Engineer: The target is the DUF306 domain-containing protein from Apibacter adventoris: MKKFAKINLIVFIMTIIGFTIKSCNTTNTITDKIENKDLESKLNKTWVLKSIEQTNVSDAFKEDIPSLMFDFTNHTVSGNGGCNQFNGGFALLGNLYAPTPLITTRMICPSKNQESKLLDLLAKKSTLIFNNYTLQFVQNGKVVLEFIPK

The starting minibinder is: SDLEELQNFRQIIAEAVKNGDGEVFTERFFRRFARAIKRFLRRHGDELTPQQRRQLNNLVMVLQLAVDEVMENPAAGATQGQNLYEDLESLQ

Every structure and binding effect discussed here is computed, not measured.

What do M61Q and E86K do to the binder?

Analyst: Computed binding goes down. In helix 3, Met61 rests against the target's Phe90, Ala91 and Thr100, whereas polar glutamine only grazes Ala91. In helix 4, lysine removes a like-charge pairing with target Glu35 but hardly reaches Asn36. The pose moves, and binder Leu65 leaves target Leu96. Lost hydrophobic packing probably contributes, so the starting design remains the current lead.

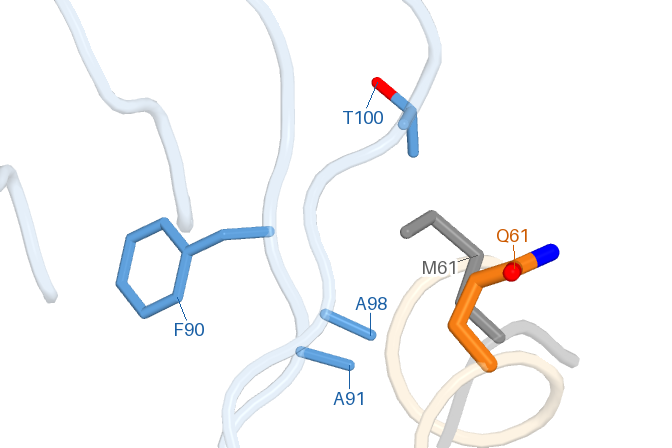
M61Q beside target Phe90, Ala91, Ala98 and Thr100, with the old side chain gray, the new one orange and target residues blue. Only one of the repeated predictions is pictured each time, with dashes for its possible hydrogen bonds; the description keeps to bonds found in a majority of the models.

Engineer: What about Q82E with D87Y, both in helix 4?

Analyst: Predicted affinity increases, and both are kept. Glu82 sits near the like-charged target Asp32, and Tyr87 trades aspartate's hydrogen bond to target Asn36 for glancing contact with Asn36 and Leu92. Neither obviously helps. The gain may come from a shifted pose, which brings binder Arg10 onto target Ile16 and binder Glu89 onto Thr20, although binder Gln80 loses its packing on Leu93.

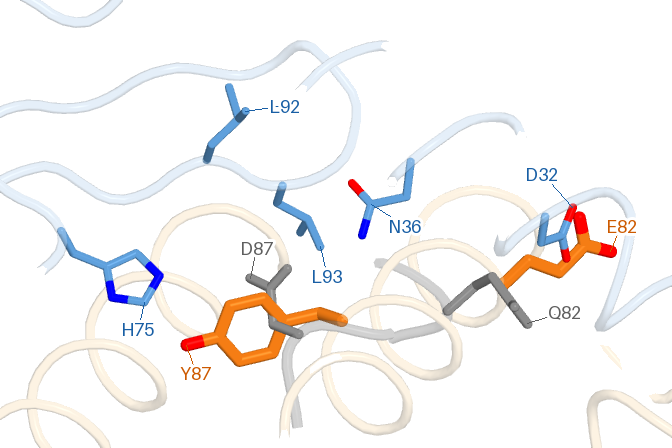
D87Y and Q82E with target Asp32, Asn36 and Leu92.

Engineer: And Q52D with E86R?

Analyst: Computed binding holds steady, so neither is adopted. In helix 3, Gln52 brushes target Leu9, and aspartate is similarly peripheral. Arg86 keeps glutamate's contact with target Asn36 but loses its hydrogen bond to the Lys33 backbone. The pose shifts and binder Glu89 leaves target Thr20, at no apparent net cost.

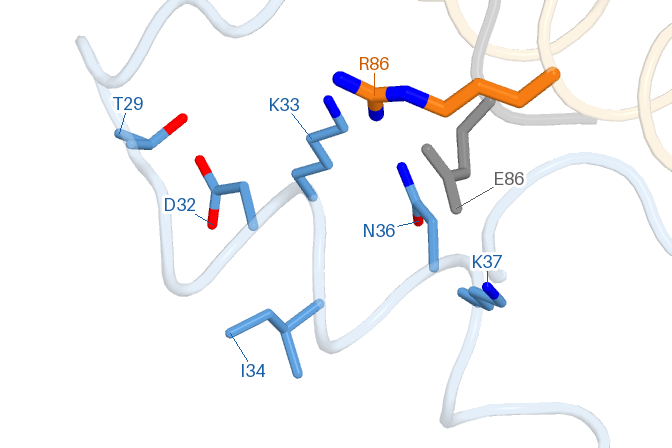
E86R near target Lys33 and Asn36.

Engineer: How does E82M with L91Y fare?

Analyst: Predicted affinity decreases sharply, and the current lead stays. Met82 removes the like charge near target Asp32. The binder's loop residue Leu91 has no stable contact, while tyrosine lies against target His75 and hydrogen-bonds to it. These look favorable, so the contacts leave the drop unexplained, though the pose moves and binder Glu89 loses target Thr20.

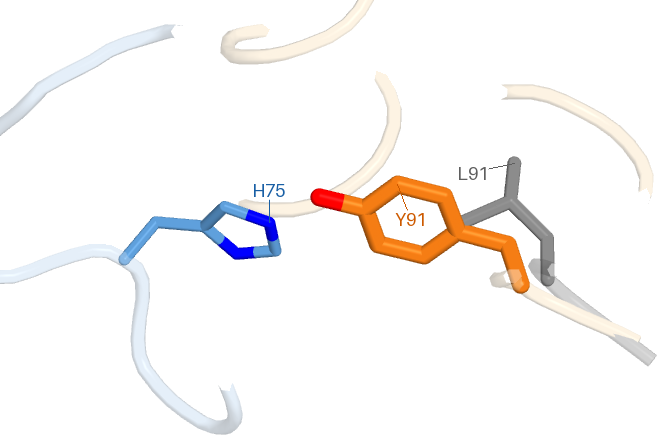
L91Y beside target His75, with the old binder overlaid on the new pose.

Engineer: What happens with L65I and Y85L?

Analyst: This candidate is predicted to bind better and becomes the current lead. In helix 3, Ile65 keeps leucine's contacts with Ala91, Leu93, Leu96 and Ala98 on the target's strands, dropping only Lys125. In helix 4, Leu85 gives up tyrosine's contact with target Thr29. Isoleucine's branching may suit that hydrophobic patch, but neither substitution can be credited alone.

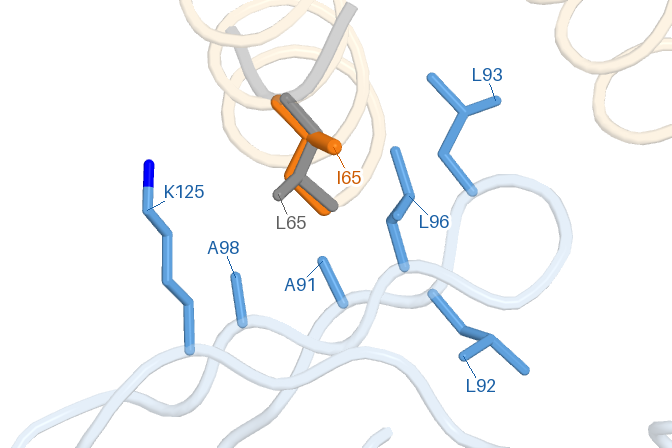
L65I among target Ala91, Leu93, Leu96, Ala98 and Lys125.

Engineer: Suppose I65L is combined with N83K?

Analyst: Computed binding goes down steeply, and no reliable pose emerges. In the current lead, which stays, helix 4's Asn83 nestles against target Leu93 and Gly94. Earlier designs dock with Leu65, so I suspect that long, charged lysine fits poorly there, though it isn't tested alone.

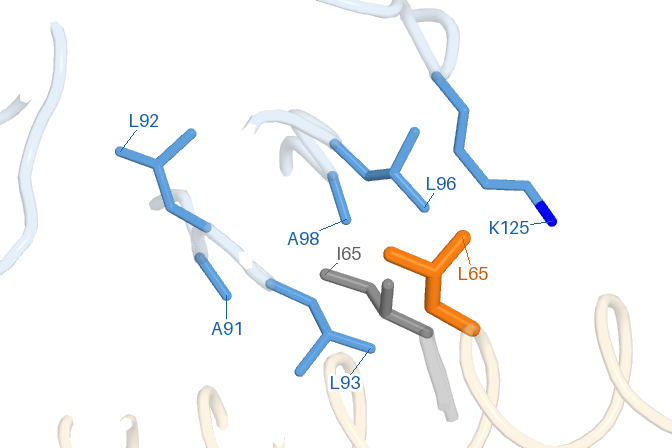
I65L with target Ala91, Leu93, Leu96 and Ala98.

Engineer: What about E47Y and E86V?

Analyst: Predicted affinity is essentially unchanged, and neither is kept. In helix 2, Glu47 touches target Phe4, while tyrosine meets Lys6 and Leu9 instead. Val86 loses a hydrogen bond to target Asn36 but lies against it and Lys33. These exchanges may simply balance out.

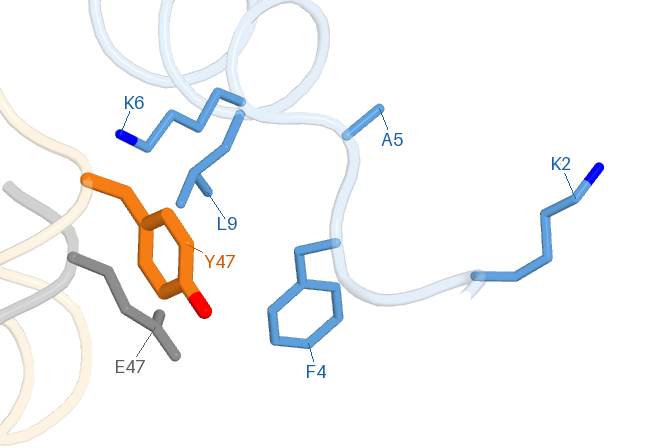
E47Y near target Phe4, Lys6 and Leu9.

Engineer: And A34G with Q80M?

Analyst: Computed binding goes up, and both carry forward. Position 34 in helix 2 has no lasting target contact either way. In helix 4, Gln80 only skims target Leu93 and Leu96, whereas methionine settles onto Leu96. Binder Leu3 also gains target Asn8. A flexible hydrophobic side chain plausibly suits that leucine, although glycine may contribute indirectly.

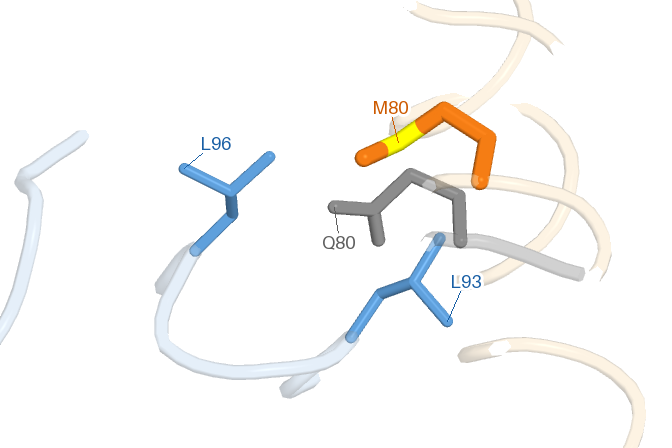
Q80M beside target Leu93 and Leu96.

Engineer: What do Q7E and V62T do?

Analyst: The candidate is predicted to bind worse and is dropped. In helix 1, residue 7 moves from target Phe12 to Ile16 as the pose shifts, and binder Leu3 loses target Asn8. In helix 3, Thr62 still meets target Leu93, but with a hydroxyl replacing a methyl. Both add polarity against hydrophobic surfaces, which may explain the loss.

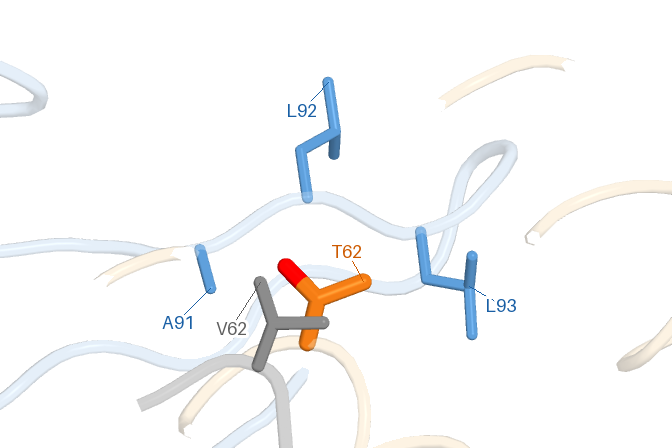
V62T beside target Ala91, Leu92 and Leu93.

Engineer: How about Q51A with L84Y?

Analyst: Predicted affinity decreases greatly, with no dependable pose, so the current lead stands. Gln51 in helix 3 makes no persistent contact, and Leu84 in helix 4 only grazes target Leu93. Such light contacts explain little, though tyrosine's bulk might disturb the binder's own packing.

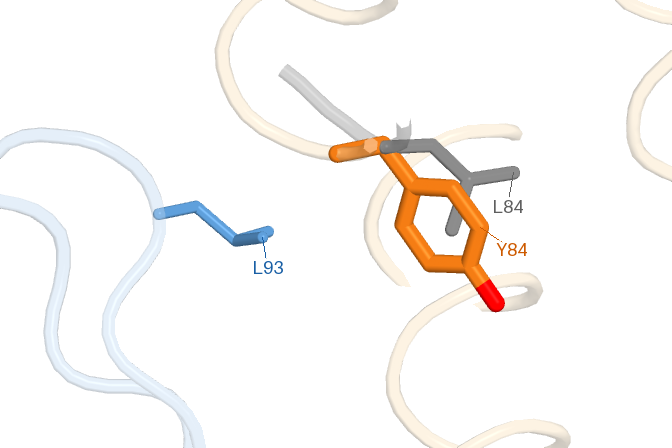
L84Y near target Leu93.

Engineer: And F40M with E86A?

Analyst: Computed binding stays about level, and neither is adopted. In helix 2, methionine preserves phenylalanine's hydrophobic contact with target Leu9. Ala86 sheds both the like charge near target Glu35 and a backbone hydrogen bond to Asn36. As with arginine and valine, position 86 appears tolerant.

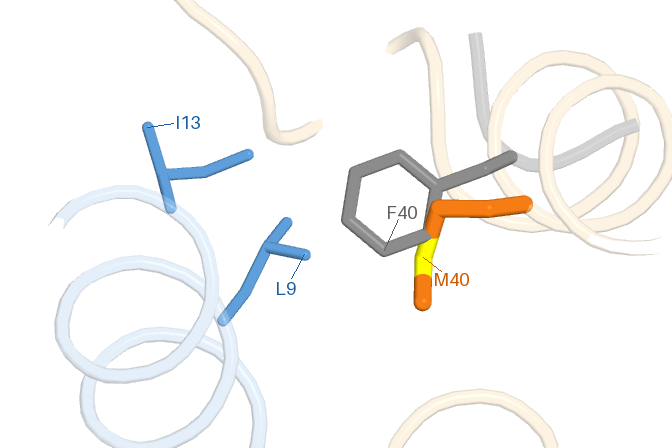
F40M beside target Leu9 and Ile13.

Engineer: What comes of R10Q and I65F?

Analyst: This pair is predicted to bind far worse, with no trustworthy placement, and is discarded. Helix 1's Arg10 lies along target Thr15 and Ile16, which shorter glutamine might not reach. Phenylalanine may overfill the site Ile65 occupies among target Ala91, Leu93, Leu96 and Ala98. Either could be responsible.

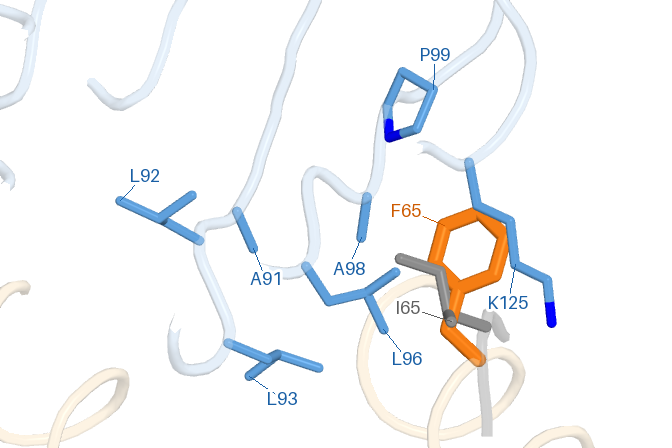
I65F among target Ala91, Leu93, Leu96 and Ala98.

Engineer: What about V62I and V70G, both in helix 3?

Analyst: Computed binding goes down heavily, and the pose becomes uncertain. Val62 sits against target Leu93, where isoleucine could be too large. Val70 has no steady target contact, but glycine could destabilize the helix. The two effects can't be separated, and both valines stay.

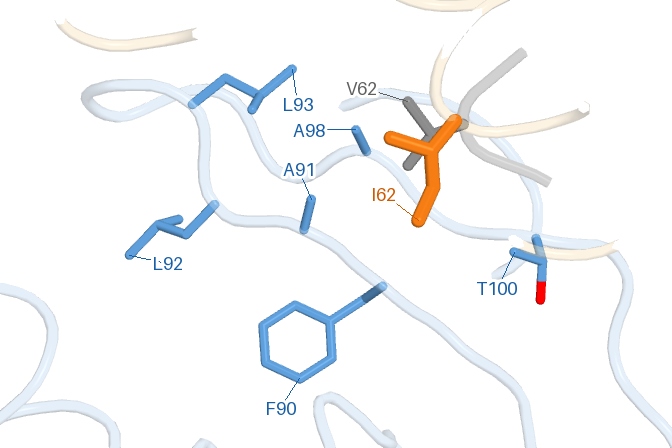
V62I near target Ala91 and Leu93.

Engineer: How does L3F do alongside F40M?

Analyst: Predicted affinity barely moves, so the current lead remains. In helix 1, Phe3 keeps leucine's contacts with target Leu9 and Phe12 but loses Asn8. Met40 now lacks a stable contact, while binder Arg10 gains a hydrogen bond to target Thr20, perhaps compensating.

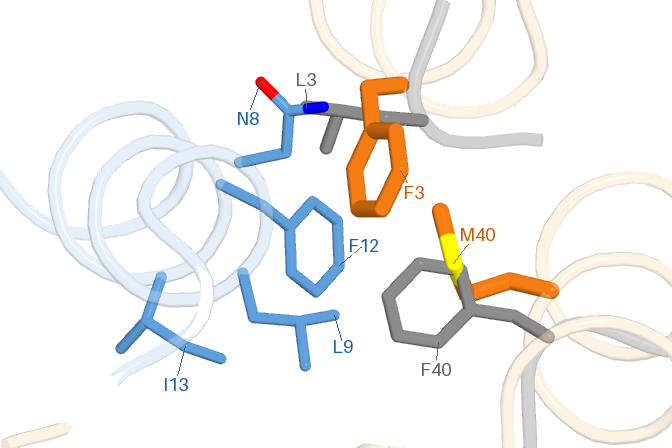
L3F and F40M with target Asn8, Leu9, Phe12 and Ile13.

Engineer: And Q55M with A66P?

Analyst: Predicted affinity decreases drastically, leaving no credible pose, and neither is kept. Both sit in helix 3, where Gln55 brushes target Ile17 and Ala66 brushes Leu93. Proline is the likelier cause, since it breaks helical hydrogen bonding, here right beside binder Ile65.

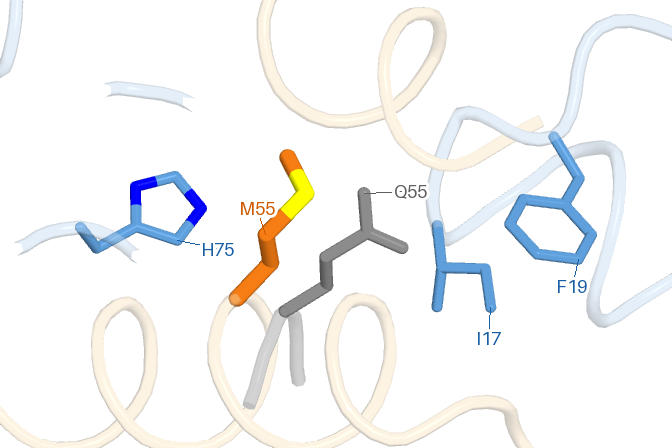
Q55M near target Ile17, Phe19 and His75, with the variant overlaid on the earlier design's pose.

Engineer: What do L3K and Q7L do?

Analyst: The candidate is predicted to bind about equally well and isn't adopted. Lys3 retains target Phe12 but loses Asn8 and Leu9, while Leu7 keeps Phe12 and adds Ile16. Packing gained at one spot on helix 1 may offset packing lost at the other.

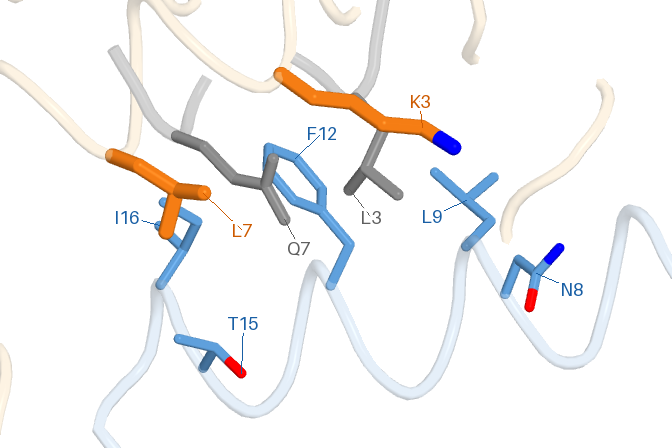
L3K and Q7L with target Asn8, Leu9, Phe12 and Ile16.

Engineer: Which design comes out best overall?

Analyst: The one carrying A34G, L65I, Q80M, Q82E, Y85L and D87Y. It is predicted to bind far better than the start, with a confidently modelled interface: SDLEELQNFRQIIAEAVKNGDGEVFTERFFRRFGRAIKRFLRRHGDELTPQQRRQLNNLVMVLQIAVDEVMENPAAGATMGENLLEYLESLQ

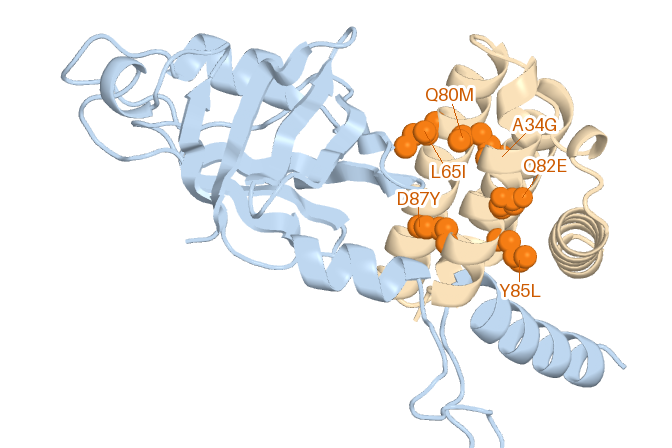
The final complex, with the target pale blue, the binder pale orange and side chains that differ from the start as orange spheres.

Engineer: What does this target want from a binder?

Analyst: The predictions favor medium-sized hydrophobic side chains over the target's strands: binder Met61 on Phe90, Ala91 and Thr100, Val62 on Leu93, Ile65 among Ala91, Leu93, Leu96 and Ala98, and Met80 on Leu96. Around them, the binder's Asn58 hydrogen-bonds to the target's Phe90 backbone, its Asp68 forms a salt bridge with target Lys125, and its compact Asn83 fits against target Leu93 and Gly94.

The target's helical stretch from Asn8 to Ile17 offers another largely hydrophobic surface, met by binder Leu3, Leu6, Gln7, Arg10, Phe40, Leu48, Gln52 and Leu91. Binder positions 3 and 40 tolerate some variation, as does 86 elsewhere.

Since substitutions come in pairs, the cautions are inferences. The predictions argue against polar residues at binder positions 61 and 62, extra bulk at 62, 65, 83 or 84, and proline or glycine in helix 3. An added hydrogen bond or a removed like charge does not guarantee better computed binding.